Q: The target is a DUF302 domain-containing protein from Thalassospira alkalitolerans, with this sequence: MTYPRIAVLMVLTCFAIRPAIAEPAGMVHVTTSKNFAELVAAIDLAAKTEKIGIVTRASATNGVKAVLGKDIPGNMVIGIFHPRFADRLLAASLPAGIEAPIRLYLTENTDGSATVSYRKPSAIFADYPDGGPDLMVLADELDALIARMINQVR

The starting design is a 90-residue minibinder: SAQSLLDSLRDDIRAAERLAAAAEDDEPELQYLKYNSLYGLIQQNIGWIRVALRRYRDDPEVRRELRRIARHARRLRRRLRRQAEAAAAQ

The two are predicted to dock like this:
Amino acid sequence: MTYPRIAVLMVLTCFAIRPAIAEPAGMVHVTTSKNFAELVAAIDLAAKTEKIGIVTRASATNGVKAVLGKDIPGNMVIGIFHPRFADRLLAASLPAGIEAPIRLYLTENTDGSATVSYRKPSAIFADYPDGGPDLMVLADELDALIARMINQVR
Amino acid sequence: SAQSLLDSLRDDIRAAERLAAAAEDDEPELQYLKYNSLYGLIQQNIGWIRVALRRYRDDPEVRRELRRIARHARRLRRRLRRQAEAAAAQ
């Protein structure tokens, strides 16, 4: 009588626990009330307000349409950057330079709204312990800057 | 579809034109970065127009529209290069 009840509880406990779908640590997703084109413009304005540069813009949409004849939702990777941050980054950790520019990812949702996503600089730069406290101070500043940008595009 | 591609290309080029105009009062180093990033986006789209011209070689109306879009994109690309150079000189 005691063995079957214990075994059943152990099996049921194991099957009741499902691992979550993993994302990289520090991922942030913010769905806005804006459509995709409005979000692109709002992010551009937010970067101007925060006095940070946009150095890259990349989208798969037109390439996939032109090469494969296939429609996909709007998407754009935007790289944010400023030389004063780059100088501090490379002084703290030359290997961490591969993570610049910091990327914001804009996507179109099925309901016509748009989402901005990013990985927090504090999570990204945690992988570079050689950068020490100076890298983590920079990471916290960039976290705050991006949070202010996101708050402007809600 | 061909119409979906034409619309998406037009939208990207018009959006880049508006963003470039909005950057006129930015600080010069921010202007340089923005103009240069928009130049890159337009250059990619010119590349995709060339691919699309091959894909739609048998559709004269689509090809005419692709060539019209390409002329607009090339004019904007030249303007962006001049604007980036002017910003860098400041």

Where do they meet?

A: The binder's first two helices lie across target strand residues Gly53 to Ala58. On one side are the target's Asp44, Lys48 and Lys51; on the other is its helical stretch from Thr61 to Leu68. All structures and outcomes here are computed, and none is measured.

Q: Each design is compared with the best so far, the incumbent, and every swap is in the binder. What does L38K do? Leu38, in helix 2, packs against target Arg57.

A: It is predicted to be deleterious, and no reliable binding mode emerges. Lysine probably suffers from bringing a positive charge beside arginine, whose long side chain offers leucine a nonpolar surface.

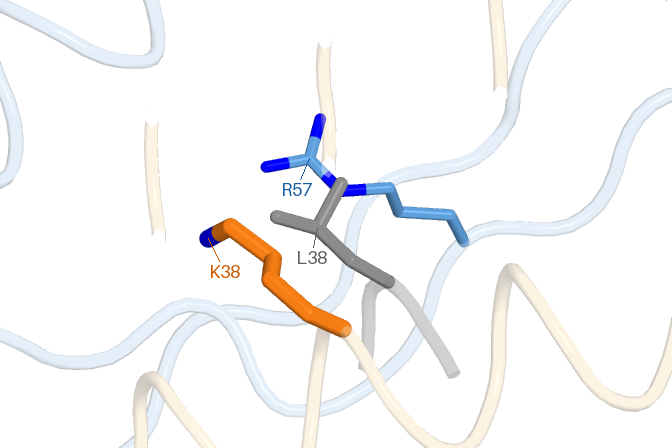
L38K beside target Arg57, with the old side chain gray, the new one orange and target residues blue. Each close-up shows one of several predicted models, with close polar atoms joined by dashes; the text follows the consensus of the predictions, so the two can differ.

Q: What about S1Y+L30H? Ser1, at the binder's tip, grazes target Gly69 and Asp71, while Leu30 in helix 2 rests on target Lys51 and Ile52.

A: Predicted binding is reduced, and the binder's placement becomes uncertain. Histidine may fit that nonpolar contact less well than leucine, though the bulky tyrosine could also be responsible.

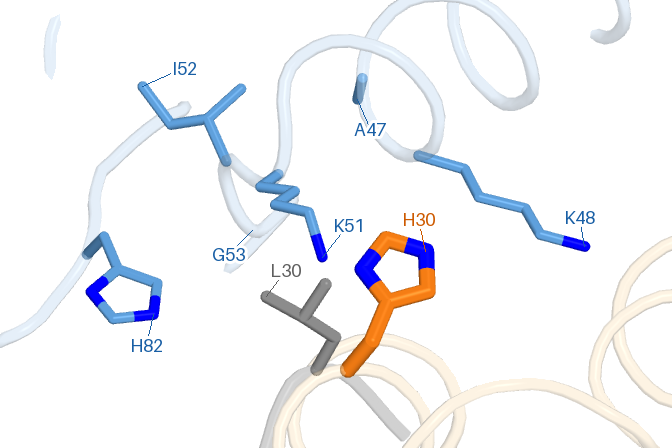
L30H with target Lys51, Ile52 and their neighbours.

Q: Ser8 in helix 1 hydrogen-bonds to target Asn62. How does S8E fare?

A: It is expected to be a weaker binder, with no dependable pose. Glutamate is probably too long to reproduce serine's close hydrogen bond.

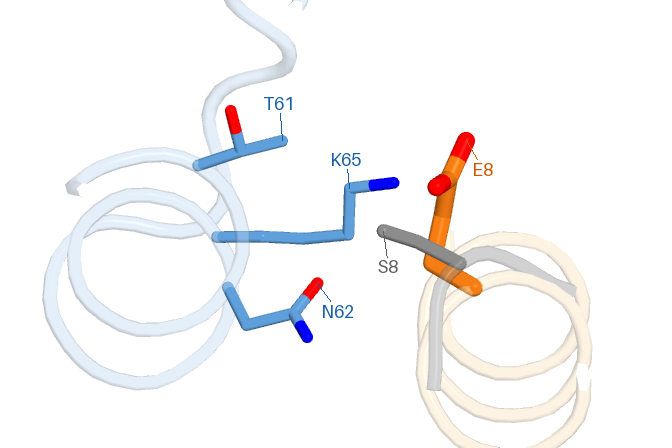
S8E with target Thr61, Asn62 and Lys65.

Q: And D12Q+L33A? Asp12 in helix 1 also hydrogen-bonds to target Asn62, and Leu33 in helix 2 leans on target Val55.

A: The modelled interaction gets weaker, and the binder finds no settled position. Alanine may be too short to cover Val55, or glutamine may disturb the bond to Asn62.

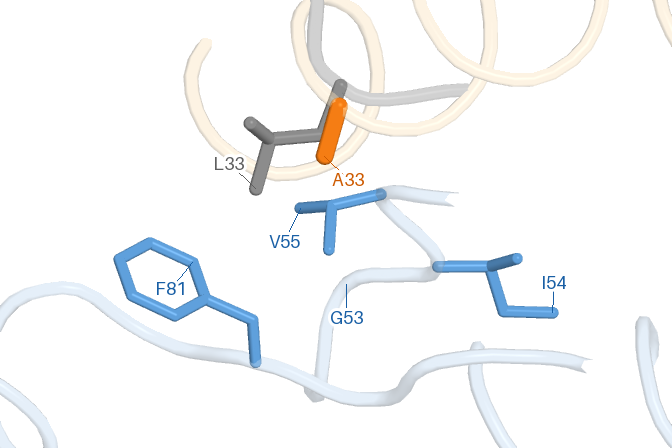
L33A with target Gly53, Ile54, Val55 and Phe81.

Q: D12Y+K34T changes that same aspartate, along with Lys34 in helix 2, which forms a salt bridge with target Asp44. What happens?

A: Predicted binding is improved, making this the incumbent. Tyr12 packs against target Phe36, Ser59 and Met76, and hydrogen-bonds to Ser59, Thr61 and the Asn75 backbone. Thr34 gives up the salt bridge and only brushes target Ile54 and Arg57.

Elsewhere, binder Ser1, Leu33 and Leu41 gain contacts with target Asp71, Gly53 and Arg57 respectively, while binder Asp25 loses its salt bridge to target Lys48 and binder Ser37 stops packing on target Ile54. A ring with a polar tip plausibly suits the mixed surface around position 12, but neither swap is tested alone.

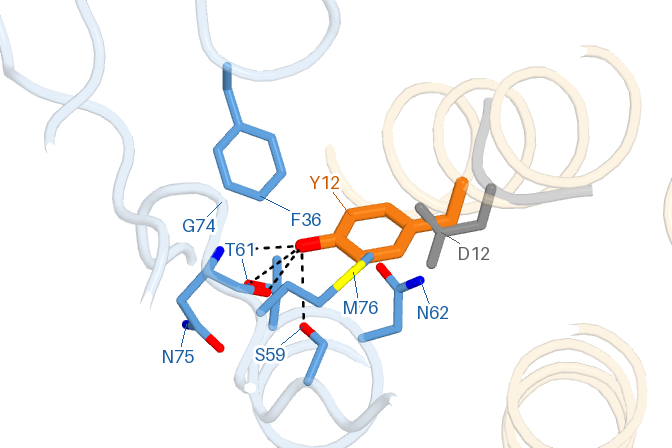
D12Y with target Phe36, Ser59, Thr61, Asn75 and Met76.

Q: With those swaps carried forward, what does E29Q+R55A do? In helix 2, Glu29 hydrogen-bonds to target His82, and Arg55 to the backbone of target Val67.

A: It is predicted to be strongly deleterious, leaving no trustworthy pose. Alanine cannot replace arginine's side-chain hydrogen bond, and glutamine may be a poorer partner for histidine. Either could matter.

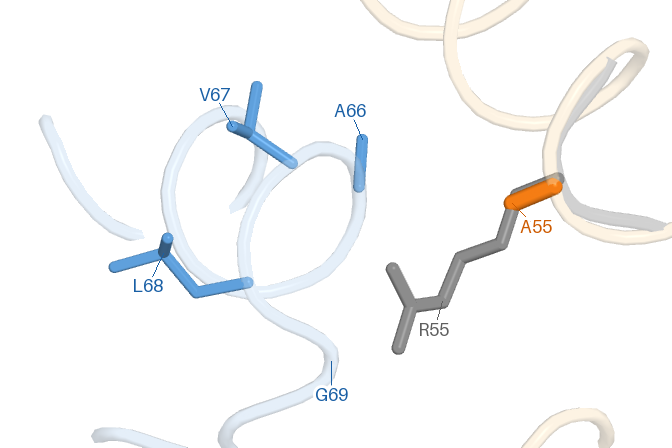
R55A, laid onto the earlier design's pose, with target Ala66 to Gly69.

Q: How about S8E+A22T? Ser8 now packs on target Lys65 as well as bonding to Asn62, and Ala22 in helix 1 just reaches target Lys48.

A: Predicted binding is sharply reduced, with the binder's position unresolved. As with S8E alone, the nearby lysine apparently cannot compensate for losing the small serine. Threonine, less suited to helices than alanine, may add to the cost.

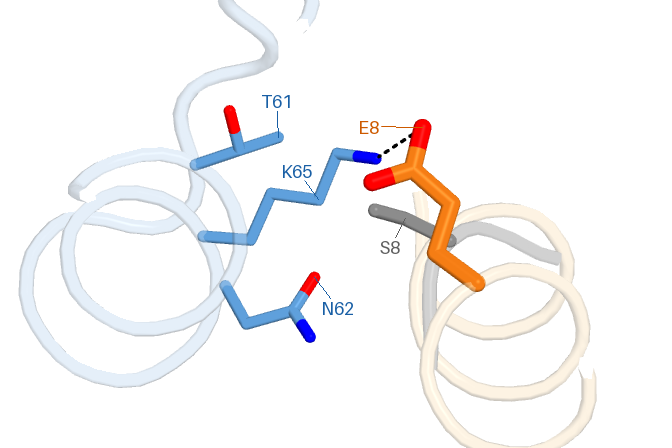
S8E with target Thr61, Asn62 and Lys65.

Q: In helix 1, Ser4 hydrogen-bonds to target Lys65 and Asp71. In helix 2, Val51 packs on target Ala66 and Val67. What follows from S4V+V51E?

A: The modelled interaction gets weaker. Val4 merely rests against Asp71, Glu51 touches only Val67, and binder Ser8 stops packing on Lys65. The likely trouble is mismatched chemistry: a nonpolar group facing charges, and a charge facing a nonpolar patch.

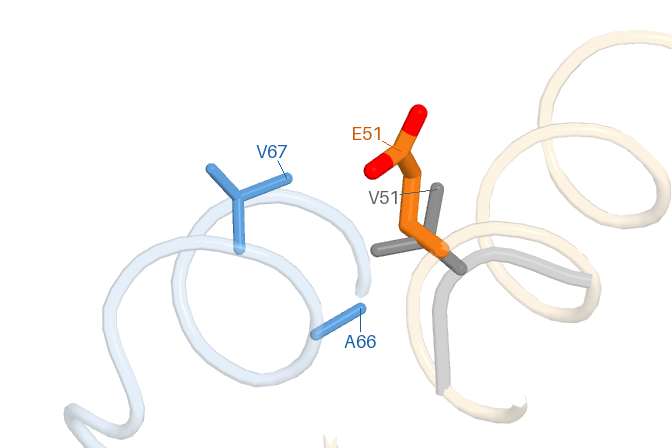
V51E with target Ala66 and Val67.

Q: What of L30M+Q44Y, both in helix 2? Leu30 sits on target Lys51 and Ile52, and Gln44 hydrogen-bonds to the backbone of target Arg57.

A: It is expected to be a much weaker binder, and no convincing complex forms. Tyrosine may crowd the strand where glutamine bonds. Methionine, like histidine earlier, may lack leucine's fit, though both come with another swap.

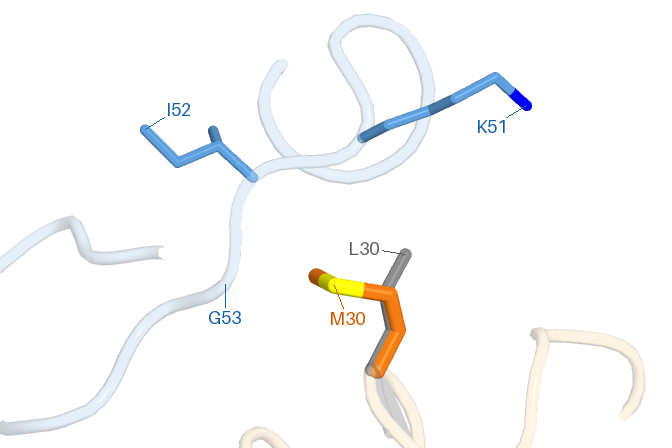
L30M, laid onto the earlier design's pose, with target Lys51, Ile52 and Gly53.

Q: S4A+L41Q changes the serine that bonds to target Lys65 and Asp71, plus Leu41 in helix 2, which lies against target Arg57. How does it compare?

A: Predicted binding is greatly reduced, and the pose is unreliable. Alanine, like valine, lacks serine's hydroxyl, which suggests those hydrogen bonds matter. Glutamine may also pack less well along the arginine.

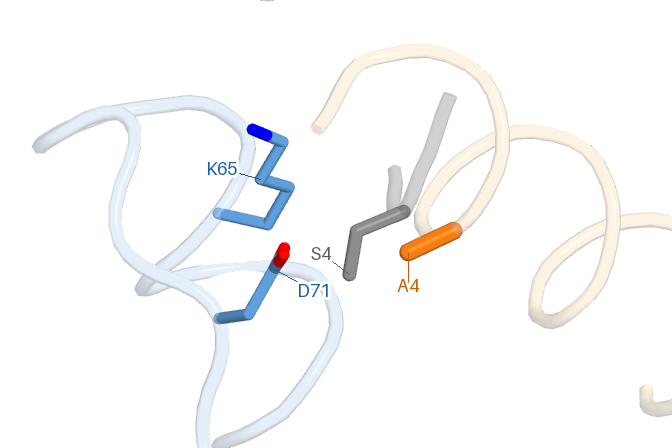
S4A with target Lys65 and Asp71.

Q: And L9N+L33M? Leu9 in helix 1 packs on target Asn62, and Leu33 now covers target Gly53 and Val55.

A: The modelled interaction gets much weaker, with no clear placement. Asparagine offers less nonpolar surface and favors helices less than leucine, so position 9 is a plausible cause. Methionine's share cannot be separated.

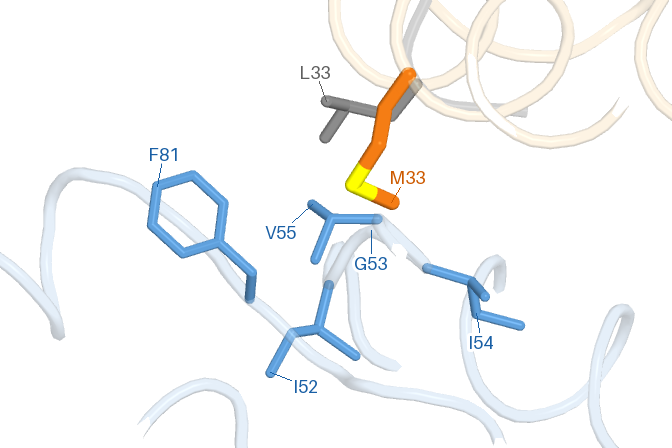
L33M, laid onto the earlier design's pose, with target Gly53, Val55 and their neighbours.

Q: L33Q+W48F alters that leucine again, together with Trp48 in helix 2, which rests on target Asn62, Gly63 and Val67. What is the result?

A: It is predicted to be beneficial and becomes the incumbent. Gln33 keeps the contacts with Gly53 and Val55. Phe48 stays on Asn62 and Gly63 but leaves Val67, and binder Arg55 gains a hydrogen bond to the target's Ala66 backbone. The smaller ring may let the helices settle together, although credit belongs to the pair.

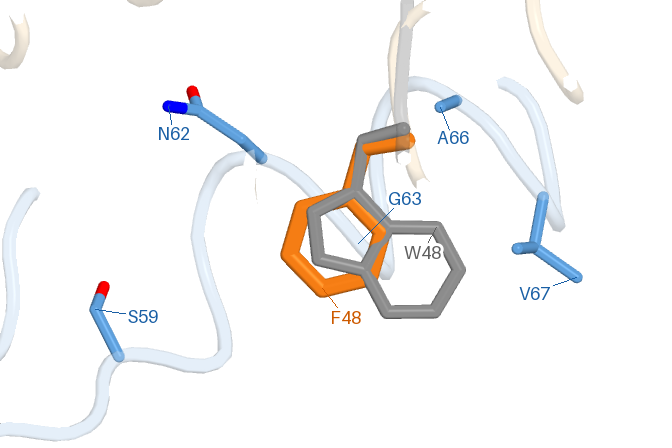
W48F with target Asn62, Gly63, Ala66 and Val67.

Q: Building on that, what does Q31D do? Gln31, in helix 2, has no consistent contact with the target.

A: Predicted binding is greatly improved, and this design takes over as incumbent. Asp31 has no consistent contact either, while binder Tyr12 adds packing on target Thr61. The contacts do not explain so large a gain. The negative charge might complement target Lys48 from a distance, but that is conjecture.

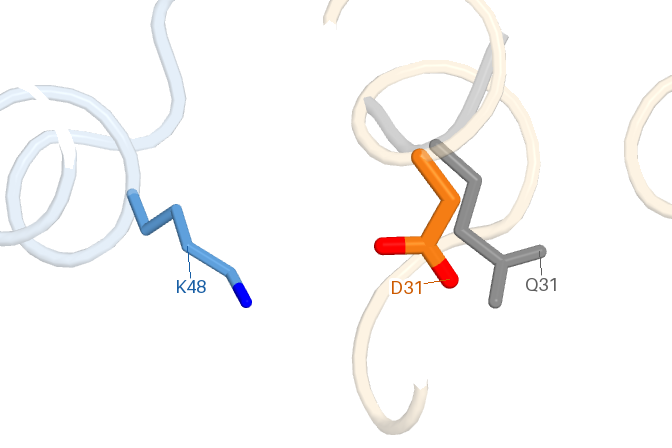
Q31D with target Lys48.

Q: How does D26H+S37M fare? Asp26, in the loop between the helices, touches target Lys48. Ser37 in helix 2 packs along target Val55 to Arg57, hydrogen-bonding to Arg57 and the Ile54 backbone.

A: It is expected to be a far weaker binder, without a credible pose. Serine lies tight against the strand, where methionine probably lacks room and cannot supply the same bonds. Histidine also removes a negative charge beside Lys48.

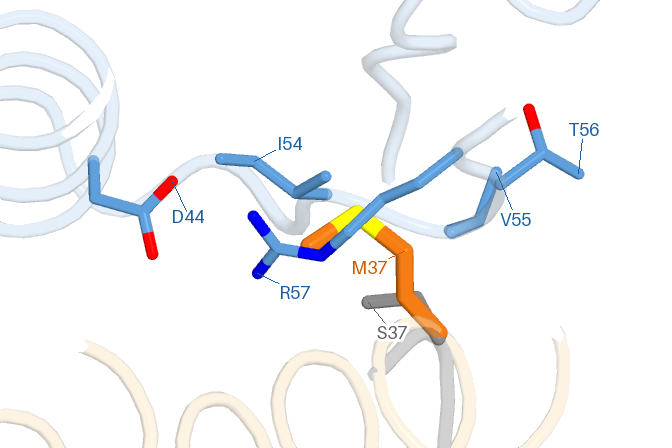
S37M, laid onto the earlier design's pose, with target Asp44 and Ile54 to Arg57.

Q: What about T34V+N45T, in helix 2? Thr34 lightly touches target Asp44, Ile54 and Arg57, and Asn45 hydrogen-bonds to target Asn62.

A: The pair is predicted to be strongly deleterious, and the binding mode is uncertain. Threonine may not reach Asn62 as asparagine does, while valine removes a hydroxyl near charged residues.

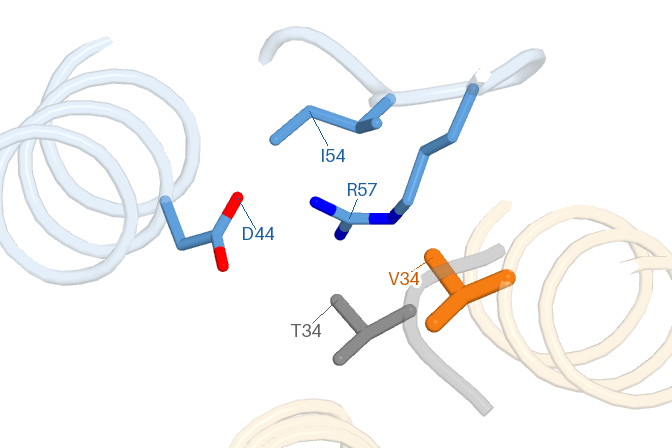
T34V with target Asp44, Ile54 and Arg57.

Q: Leu19 in helix 1 packs on target Ala41 and Asp44, and loop residue Asp25 again has its salt bridge to target Lys48. What does L19A+D25Y change?

A: The modelled interaction gets weaker. Ala19 touches only Asp44. Tyr25 packs on target Ala47 and Lys48 and hydrogen-bonds to the Lys48 backbone, while binder Ser37 loses contact with target Val55. The new contacts apparently do not repay the lost packing and charge pairing.

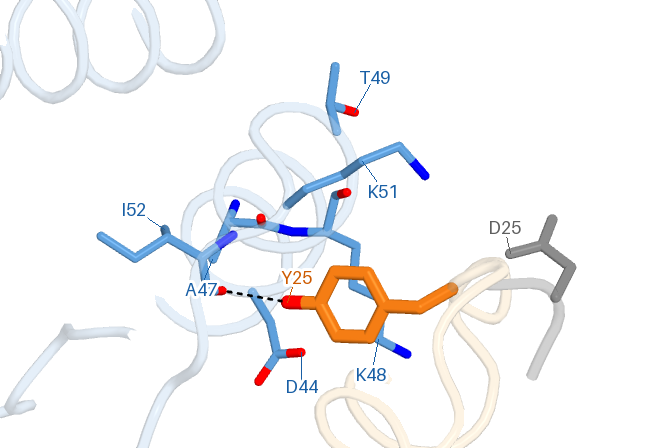
D25Y, with the old binder laid onto the new pose, beside target Ala47, Lys48 and their neighbours.

Q: And L5Y? Leu5, in helix 1, lies against target Lys65 and Ala66.

A: Predicted binding is sharply reduced. Tyr5 keeps those contacts and adds target Asn62, but binder Ser4 loses its hydrogen bonds to target Lys65 and Asp71, and binder Ser8 no longer packs on Lys65. The larger ring seems to gain contact at its neighbours' expense.

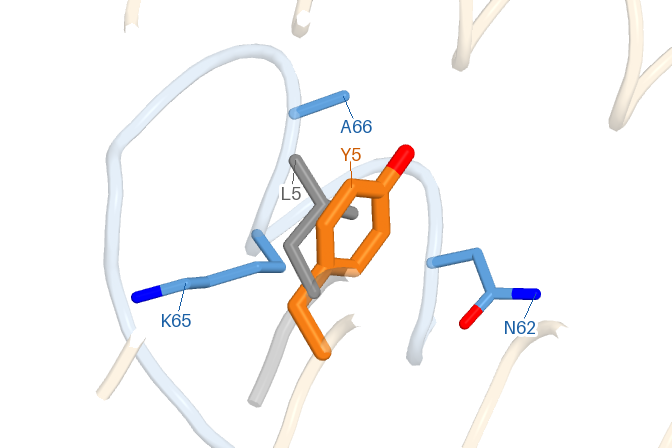
L5Y with target Asn62, Lys65 and Ala66.

Q: What happens with L19M+L38G? Leu19 rests on target Ala41 and Asp44, and Leu38 on target Arg57.

A: The modelled interaction gets much weaker. Met19 shifts to Arg57, which Gly38 hardly reaches. Binder Gln33 and Leu41 pick up packing on target Gly53 and Met76 respectively, but binder Ser37 loses target Val55. Glycine probably leaves a gap and loosens the helix, while methionine, like alanine, gives up Ala41.

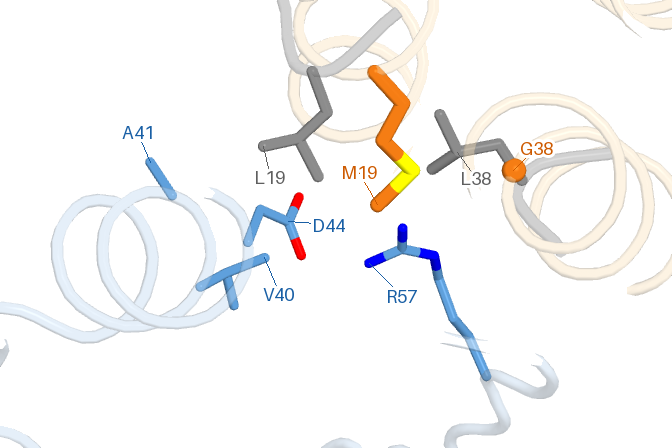
L19M+L38G with target Val40, Ala41, Asp44 and Arg57.

Q: Which design is best overall?

A: The one carrying D12Y+Q31D+L33Q+K34T+W48F. It is expected to be a much stronger binder than the start, and its interface is modelled with confidence.

Its sequence is: SAQSLLDSLRDYIRAAERLAAAAEDDEPELDYQTYNSLYGLIQQNIGFIRVALRRYRDDPEVRRELRRIARHARRLRRRLRRQAEAAAAQ

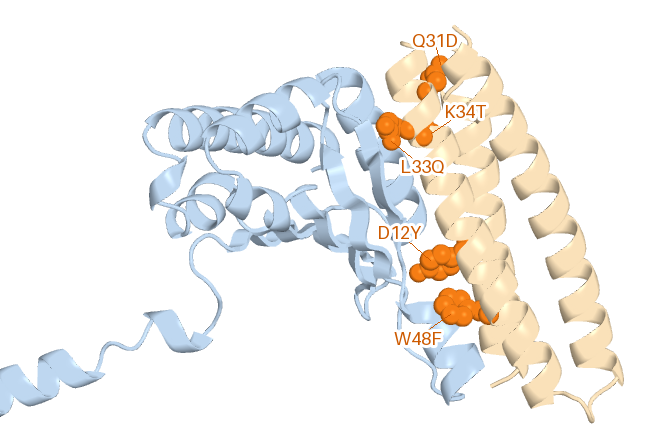
The final complex, with the target pale blue, the binder pale orange and side chains that differ from the start as orange spheres.

Q: What does this target want from a binder?

A: The predictions favor small hydroxyl side chains at close polar contacts: binder Ser4 at target Lys65 and Asp71, Ser8 at target Asn62, and Ser37 against the strand. They also favor Tyr12, which combines packing and hydrogen bonding around target Phe36, Ser59 and Met76.

Leucines at binder positions 5, 9, 19, 30 and 38 provide packing, with Phe48 and Val51 on the target helix spanning Asn62 to Val67. Binder Asn45 bonds to target Asn62, and binder Arg55 to the target's Ala66 and Val67 backbone. The best design also has Gln33 over target Val55, Thr34 at the margin, and aspartates at 25 and 26 beside target Lys48. Asp31 is strongly favored despite making no lasting contact.

The clearest things to avoid, from single swaps, are lysine at 38, glutamate at 8 and tyrosine at 5. Paired swaps suggest, less firmly, avoiding bulk at 37, charge at 51 and loss of the hydroxyl at 4. Added contact is not reliably favored when it displaces existing hydrogen bonds.